The target is a SpoIIAA-like protein from Mariprofundus: MDFTATLDEENKRIVVKSKCILDLQVINSIRTEIVSHLEGREGWDVLVDHSESTLGDLRYPEMSNVAQETISKFVPLGVRRFALVVNVDDYGMGRMWELLTADKSSISTHAFKTVGQAIQYLDESE

The starting design is a 64-residue minibinder: MSREEFEKALDALERMIQAGNSPEAVADKIERIIFRFAKFEEVSDEEIKGLLELYEKFSKLAKQ

The two are predicted to dock like this:
């Protein structure tokens, strides 16, 4: 099992935690899982925790495409904020993801080195 | 990581561009700079964004 998905009804967020080598297939599976859970849950947040995962052989064009496709699937669901936590060694990829997704949609996106920082972001008032 | 290492990498990139290296080679170099240095806080978001914009420019040229 490459990841778990947990609904936190109290905070209106889905929390996905992975522990694997990330590739396109795993990333696509995570997106599908989130979409299936968030139908009808407008205004929810997404926390994806890859802190115990490692980036595979993904190159920039593949990451750009995945980021774009993920945002396009999340916009119709009414996702409010999307927090991505990355392994410290892969944090540069997180910054790239954040910059690629900034100002592209109504969804607020940020990348973090720790889950605690991500939760602070999701808990911030508007 | 020293700020000097990043600046040397940017200088090398500039020389490739001035020497007329292929857009593909320039795009590959930009990607390698980002992957190596973007994890360091000494590299600003503005610098990473600038490199990403430059990468997209040369990637488009490489496909023509």
């Amino acid at each position: 099992m490459d990841f778990t998905a947990t609904l936190d009804e109290e905070n209106k967020r889905i929390v996905v935690k992975s522990k694997c080598i990330l590739d396109l297939q795993v990333i696509n599976s995570i997106r599908t899982e989130i979409v299936s859970h968030l139908e009808g849950r407008e205004g929810w947040d997404v926390l994806v925790d890859h802190s115990e995962s490692t980036l595979g052989d993904l190159r920039y064009p593949e990451m750009s495409n995945v980021a774009q496709e993920t945002i396009s699937k999340f916009v119709p669901l009414g996702v409010r904020r999307f927090a991505l936590v990355v392994n410290v060694d892969d944090y540069g990829m997180g910054r790239m993801w954040e910059l690629l997704t900034a100002d592209k949609s109504s969804i607020s996106t940020h990348a973090f080195k720790t889950v605690g920082q991500a939760i602070q972001y999701l808990d911030e008032s508007e | 990581m020293s700020r000097e290492e990043f600046e040397k990498a940017l200088d090398a990139l500039e020389r490739m561009i001035q020497a007329g290296n292929s857009p593909e080679a320039v795009a590959d170099k930009i990607e390698r700079i980002i992957f190596r240095f973007a994890k360091f806080e000494e590299v600003s978001d503005e610098e990473i964004k600038g490199l990403l914009e430059l990468y997209e420019k040369f990637s488009k040229l490489a496909k023509q």

The site on the target has two parts. One is formed by loop residues Leu58 and Arg59 and the helix bearing Tyr60 and Pro61. The other is a helical surface carrying Tyr91, Gly92, Met93, Arg95, Met96, Leu99 and Leu100. The binder meets them with helix 2, helix 3 and the connecting loop.

All structures and binding effects described here, however plausible, are computed rather than measured. Each step alters the reference, which is the best design up to that point.

## Step 1: Glu56Arg

The substitution under evaluation is Glu56Arg, and the result is a looser predicted binder than the reference. In helix 3, Glu56 hydrogen bonds to target Tyr60, whereas the arginine variant cannot be placed reliably on the target. A longer, positively charged side chain may fit poorly here. The starting design remains the reference.

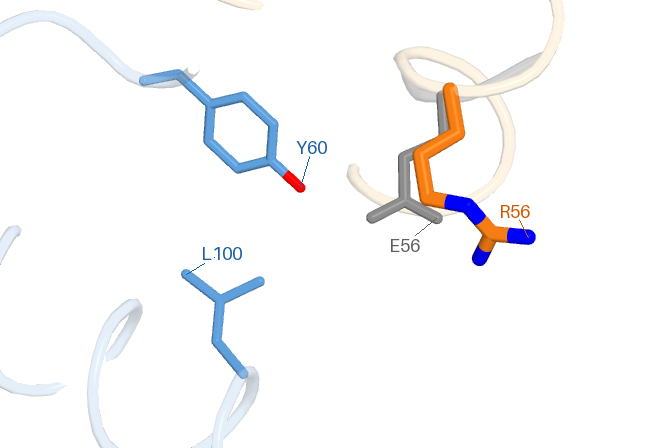
Glu56Arg near target Tyr60 and Leu100, with the old side chain in gray, the new one in orange and target residues in blue. The close-ups each come from a single predicted structure, whose polar contacts are dashed; the text counts only contacts that most of the models share.

## Step 2: Ala38Ile

Ala38Ile registers as making little difference to predicted affinity. Ala38, in helix 2, rests against target Gly92 and hydrogen bonds through its backbone to target Arg95. Isoleucine keeps these contacts and adds packing against target Arg95 and Met96, but binder Ile48 loses its contact with Arg95. The gains and the loss may cancel, and alanine stays.

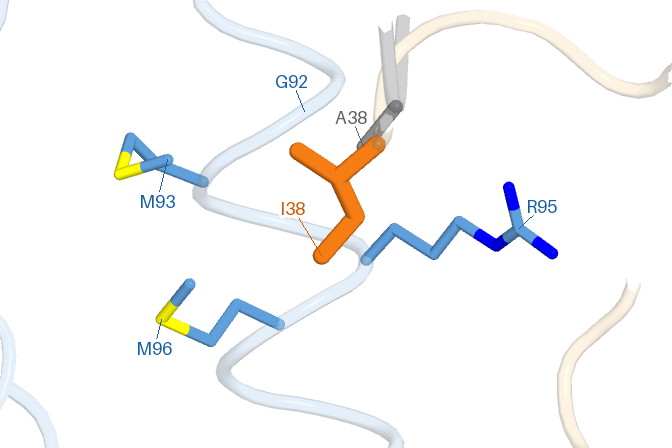
Ala38Ile beside target Gly92, Met93, Arg95 and Met96.

## Step 3: Lys39Phe

For Lys39Phe, the computed effect on binding is strongly unfavorable. This loop lysine only grazes target Asp89, Tyr91 and Gly92, yet with phenylalanine no dependable complex emerges. Such light contacts do not explain the loss, although a rigid, nonpolar ring may be hard to accommodate at this edge of the site. Lysine is retained.

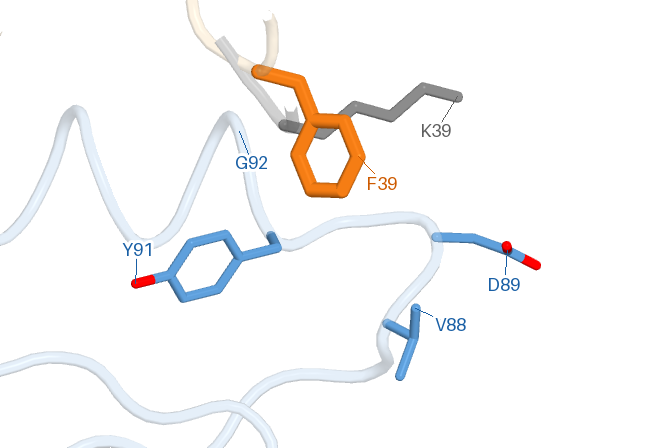
Lys39Phe with target Val88, Asp89, Tyr91 and Gly92.

## Step 4: Tyr55Val

With Tyr55Val, the binder is predicted to grip the target better. Valine in helix 3 lies against target Tyr60, as tyrosine does. Elsewhere, binder Leu52 gains contact with target Leu100, while binder Phe35 loses contact with target Arg59. The smaller side chain may let helix 3 settle differently on the hydrophobic surface. This variant becomes the reference.

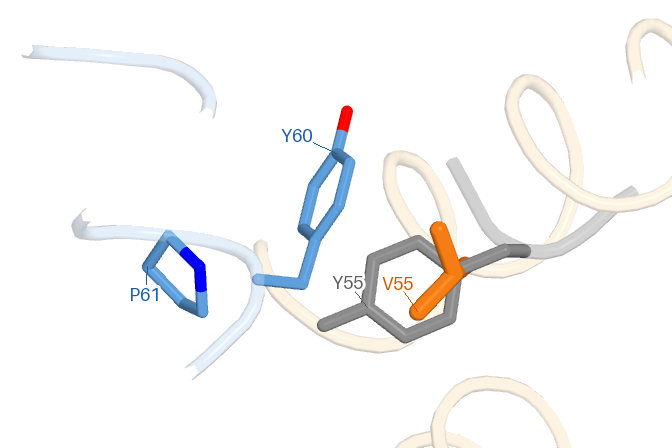
Tyr55Val next to target Tyr60 and Pro61.

## Step 5: Ile34Val

The Ile34Val variant underperforms the reference in modelled binding. Both side chains reach from helix 2 to target Met96, so the contacts show no obvious cause. Valine is one carbon smaller and probably fills the space against the methionine less completely. Isoleucine stays.

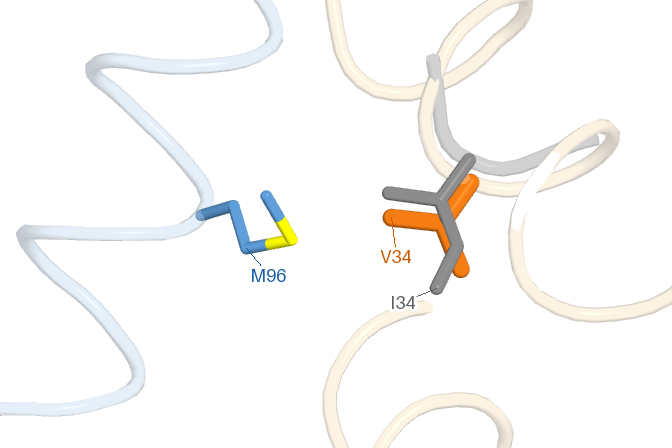
Ile34Val beside target Met96.

## Step 6: Ala38Trp, Lys39Trp and Glu56Val

Ala38Trp, Lys39Trp and Glu56Val are evaluated together, and the resulting binder is predicted to be far looser than the reference. In the reference, Ala38 meets target Gly92 and Arg95, Lys39 leans on target Tyr91, and Glu56 hydrogen bonds to target Tyr60. The variant has no well-defined placement. Adjacent tryptophans could crowd the site, but no single substitution can be blamed, and none is kept.

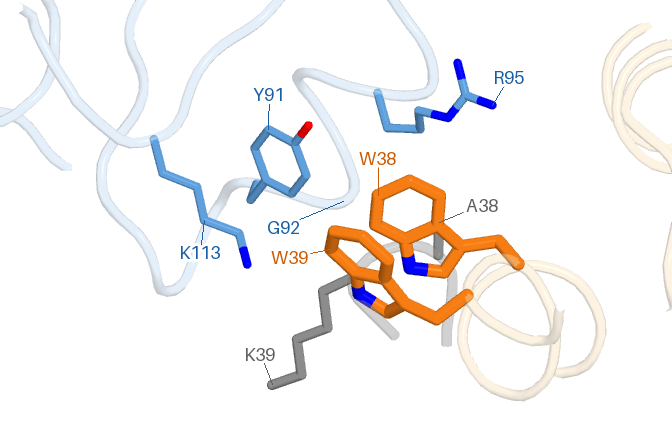
Ala38Trp and Lys39Trp with target Tyr91, Gly92, Arg95 and Lys113.

## Step 7: Lys39Ala, Asp45Thr and Lys49Thr

Lys39Ala, Asp45Thr and Lys49Thr together signal a large loss of predicted affinity. Beforehand, Lys39 contacts target Tyr91, Asp45 and Lys49 in helix 3 touch target Leu99, and Asp45 forms a salt bridge with target Arg95. Afterward, the binder's position is uncertain. Neutral threonine cannot replace that charge pair, a plausible cause that this step does not isolate. The reference is unchanged.

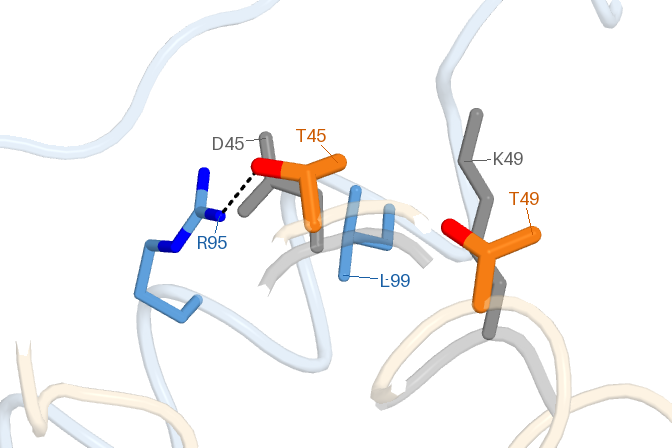
Asp45Thr and Lys49Thr near target Arg95 and Leu99.

## Step 8: Ala38Gln, Glu56Met and Ser59Ile

For Ala38Gln, Glu56Met and Ser59Ile, the joint effect on predicted binding is highly unfavorable. In the reference, Ala38 sits against target Gly92, while binder Glu56 hydrogen bonds to target Tyr60 and binder Ser59, also in helix 3, brushes it. The variant yields no trustworthy arrangement, so its contacts cannot show which substitution matters. All are discarded.

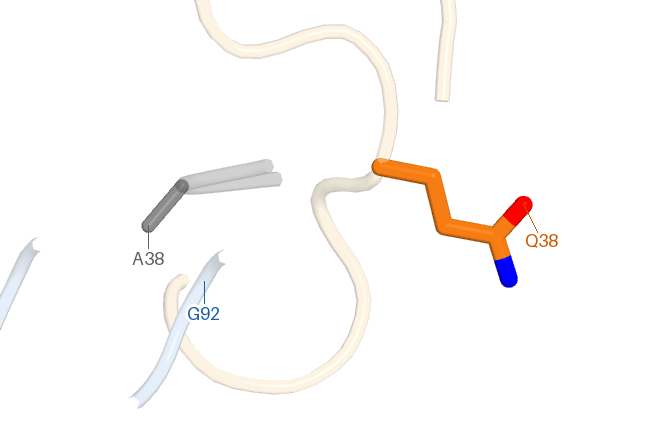
Ala38Gln near target Gly92, with the variant laid onto the earlier design's pose.

## Step 9: Ile48Lys

With Ile48Lys, the binder is expected to hold the target far more weakly. Ile48 in helix 3 nestles against target Arg95 and Leu99. Lysine makes no consistent target contact, and the binder adopts a different pose. A positive charge is probably costly between a leucine and an arginine, where it would be partly buried beside a like charge. Isoleucine is retained.

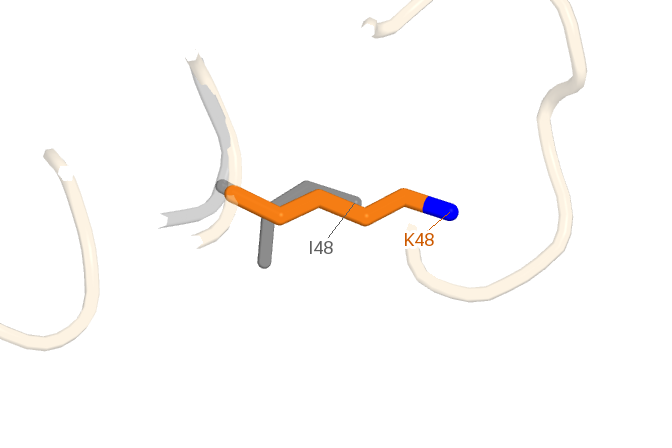
Ile48Lys, with the old binder laid onto the new pose and no target residue close enough to be drawn.

## Step 10: Glu31Ala

The Glu31Ala variant falls far short of the reference in computed binding. Glu31 in helix 2 lies along target Arg59 and Tyr60, forming a salt bridge with the former and a hydrogen bond to the backbone of the latter. Alanine keeps only the packing against Tyr60, and binder Arg32 now sits near the like-charged target Arg59. Removing the carboxylate probably costs a polar anchor and may expose repulsion. The substitution is dropped.

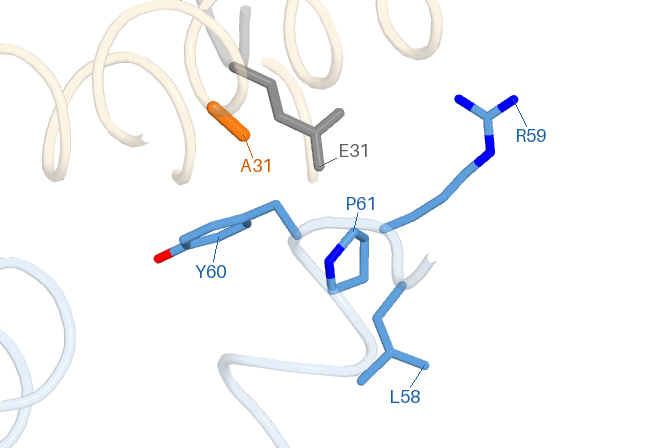
Glu31Ala with target Leu58, Arg59, Tyr60 and Pro61.

## Step 11: Asp28Ala

Here Asp28Ala is evaluated, and the resulting binder is predicted to be about as tight as the reference. Asp28 in helix 2 forms a salt bridge with target Arg59, which alanine scarcely reaches. That bridge appears dispensable, perhaps because binder Glu31 pairs with the same arginine. The reference keeps Asp28.

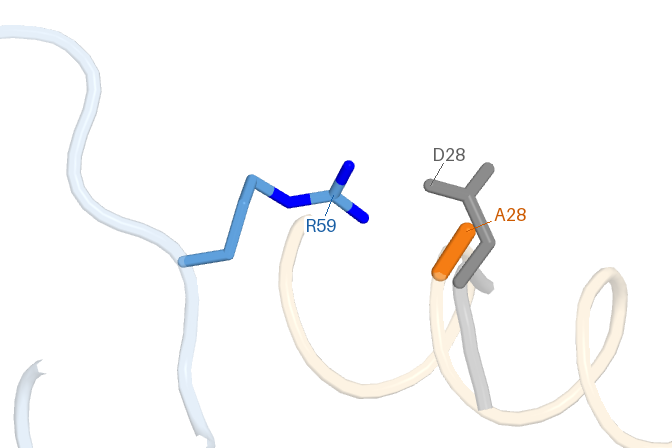
Asp28Ala near target Arg59.

## Step 12: Glu31Asp

Glu31Asp registers as a gain in predicted affinity. Aspartate retains the packing against target Tyr60 and the hydrogen bond to its backbone, but gives up the packing and salt bridge with target Arg59. Binder Phe35 regains contact with Arg59, while binder Asp28 loses its bridge to it and binder Glu56 loses its bond to Tyr60. Together with Glu31Ala, this suggests that the backbone hydrogen bond matters more than the charge pair, and that a shorter acid fits better. This variant becomes the reference.

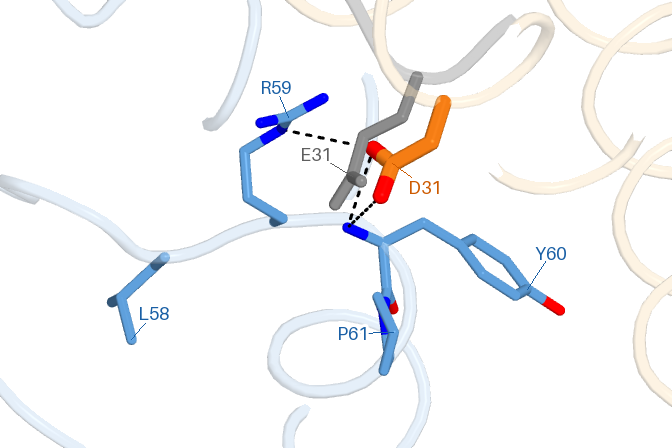
Glu31Asp with target Leu58, Arg59, Tyr60 and Pro61.

## Step 13: Phe35Gln

For Phe35Gln, the modelled effect on binding is unfavorable. The ring in helix 2 lies against target Arg59 and Met93. Glutamine keeps the Met93 contact and hydrogen bonds to the backbone of target Leu58, and binder Asp28 recovers its salt bridge with Arg59. These polar gains apparently do not repay the loss of aromatic packing, and phenylalanine stays.

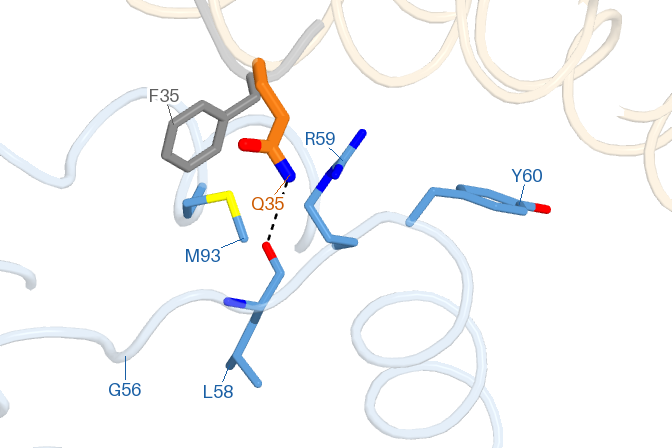
Phe35Gln among target Leu58, Arg59, Tyr60 and Met93.

## Step 14: Asp28Glu, Ala38Gly and Lys39His

With Asp28Glu, Ala38Gly and Lys39His, the binder's predicted grip is far worse. Neither acid at binder position 28 engages the target consistently. Gly38 keeps the backbone bond to target Arg95 but loses contact with target Gly92, while His39 settles against target Tyr91. Binder Asp45 and Ile48 lose their packing against target Leu99 and Arg95, respectively. Glycine may loosen the end of helix 2, though its effect is not isolated. None is carried forward.

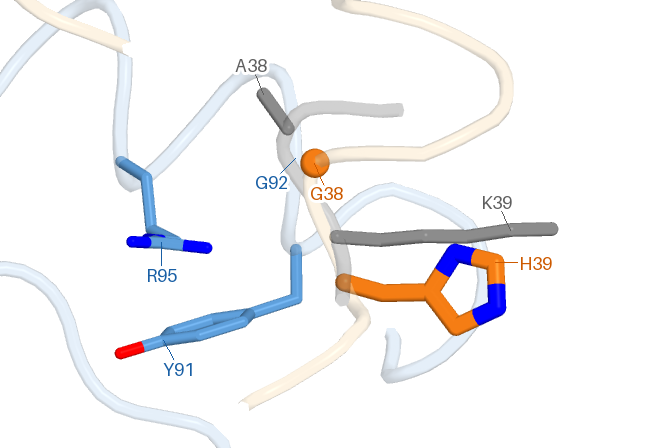
Ala38Gly and Lys39His beside target Tyr91, Gly92 and Arg95.

## Step 15: Glu41Leu

The Glu41Leu variant trails the reference by a wide margin in predicted binding. Glu41, in the loop, only skims target Tyr91, Arg95 and Lys113, although it forms a salt bridge with Lys113 in the starting design. With leucine, the binder finds no reliable position. An acid may suit these positively charged surroundings even without close contact. Glutamate is retained.

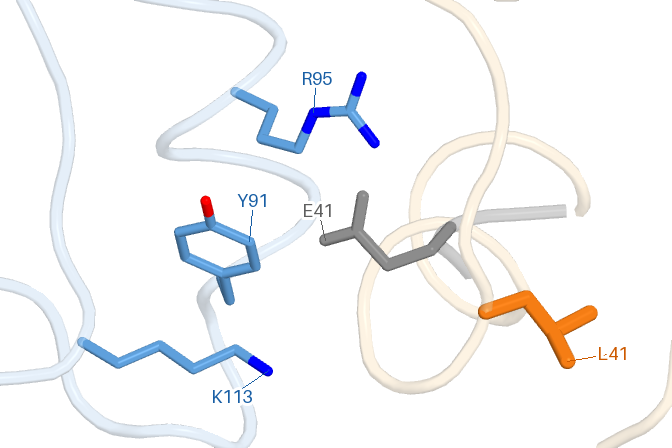
Glu41Leu near target Tyr91, Arg95 and Lys113.

## Step 16: Ser44Glu

The substitution examined is Ser44Glu, and it gives a far looser predicted binder than the reference. Serine and glutamate at this loop position both make only marginal contact with target Arg95, and binder Asp28 gains a salt bridge with target Arg59. The contacts do not explain the result. Serine often caps the start of a helix and may do so for helix 3. It stays in place.

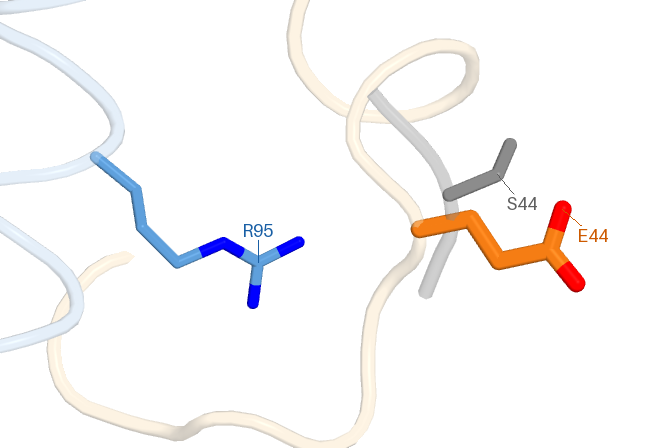
Ser44Glu near target Arg95.

## Step 17: Lys39Glu

Lys39Glu signals essentially no change in expected affinity. Lysine lightly touches target Tyr91 and Gly92, and glutamate does the same while also brushing target Asp89. Since reversing the charge is tolerated and phenylalanine is not, this position may favor a flexible polar side chain of either sign. The reference keeps lysine.

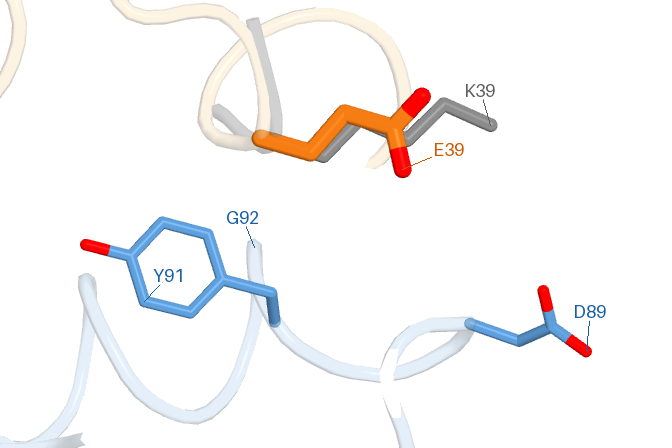
Lys39Glu with target Asp89, Tyr91 and Gly92.

## Step 18: Phe35Asp

For Phe35Asp, the predicted effect on binding is severely unfavorable. Phenylalanine rests on target Arg59 and Met93, whereas the aspartate variant has no convincing bound arrangement. The loss exceeds that with glutamine, which suggests that this position needs nonpolar bulk and that a nearby arginine is not enough to make a short acid suitable. Phenylalanine is kept.

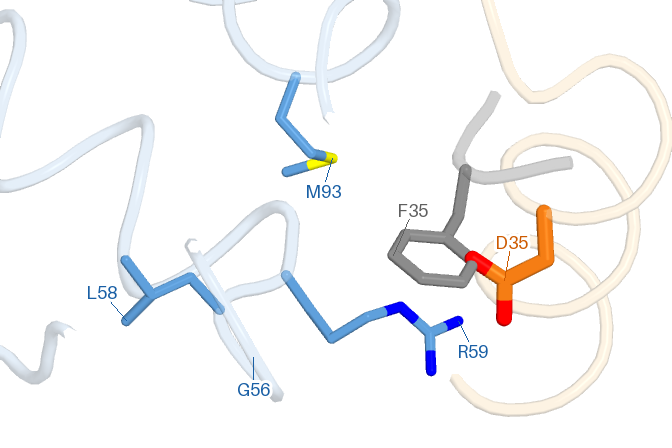
Phe35Asp near target Leu58, Arg59 and Met93, with the variant laid onto the earlier design's pose.

## Step 19: Ile34Leu, Leu52Phe and Val55Tyr

With Ile34Leu, Leu52Phe and Val55Tyr, the binder is predicted to hold the target more firmly. Each position keeps its target partners and extends its reach: Leu34 adds Tyr60 to Met96, Phe52 adds Leu99 to Tyr60, Met96 and Leu100, and Tyr55 adds Pro61 to Tyr60. Binder Ala38 also gains contact with target Met96, and binder Glu56 regains its hydrogen bond to target Tyr60. Binder Asp31 and Phe35 lose their packing against target Tyr60 and Met93, respectively.

Broader hydrophobic coverage is a likely explanation, but no substitution can be credited alone. Tyr55 reverses step 4, so it may either suit its new neighbors or be carried by them. All three substitutions are kept.

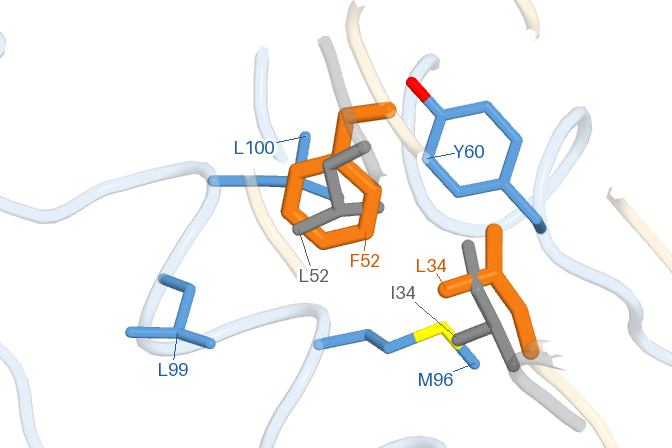
Leu52Phe and Ile34Leu with target Tyr60, Met96, Leu99 and Leu100.

## The final design

The best design overall is the step 19 variant: MSREEFEKALDALERMIQAGNSPEAVADKIDRILFRFAKFEEVSDEEIKGLFELYEKFSKLAKQ

It differs from the start by Glu31Asp, Ile34Leu and Leu52Phe, and it is predicted to bind far better, with a confidently modelled interface. In this final model, binder Asp31 also contacts target Arg59 and forms a salt bridge with it.

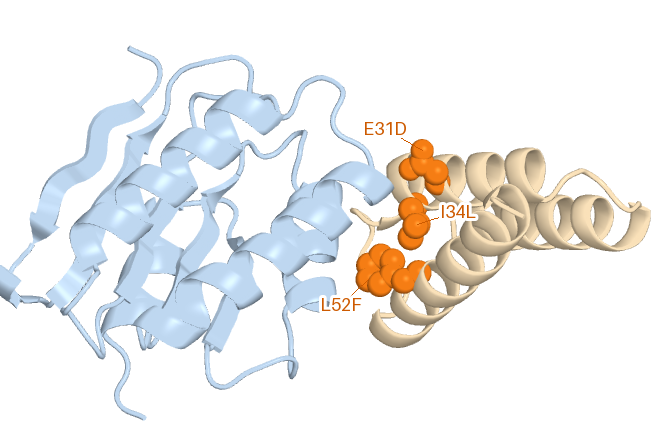
The whole final complex, with the target in pale blue, the binder in pale orange and side chains that differ from the start as orange spheres.

## What the target wants from a binder

The predictions favor a hydrophobic face over target Tyr60, Met96, Leu99 and Leu100, supplied by binder Leu34, Ile48 and Phe52, with Phe35 against target Arg59. Binder position 55 meets Tyr60 with valine or tyrosine, and position 38 accepts alanine or isoleucine over target Gly92.

Polar anchors flank this face. On one side, an acid at binder position 31, preferably aspartate, bonds to the backbone of target Tyr60, a residue that binder Glu56 also engages. On the other, target Arg95 is held by binder Asp45 and the backbone of binder Ala38, Phe40 and Val43. The charges on binder Asp28 and Lys39 appear to matter little.

The predictions disfavor polar replacements for binder Phe35, alanine at 31, valine at 34, lysine at 48 and arginine at 56. They also favor leaving the binder's loop largely intact: phenylalanine at 39, leucine at 41 and glutamate at 44 each carry a large predicted cost, although the residues they replace hardly touch the target.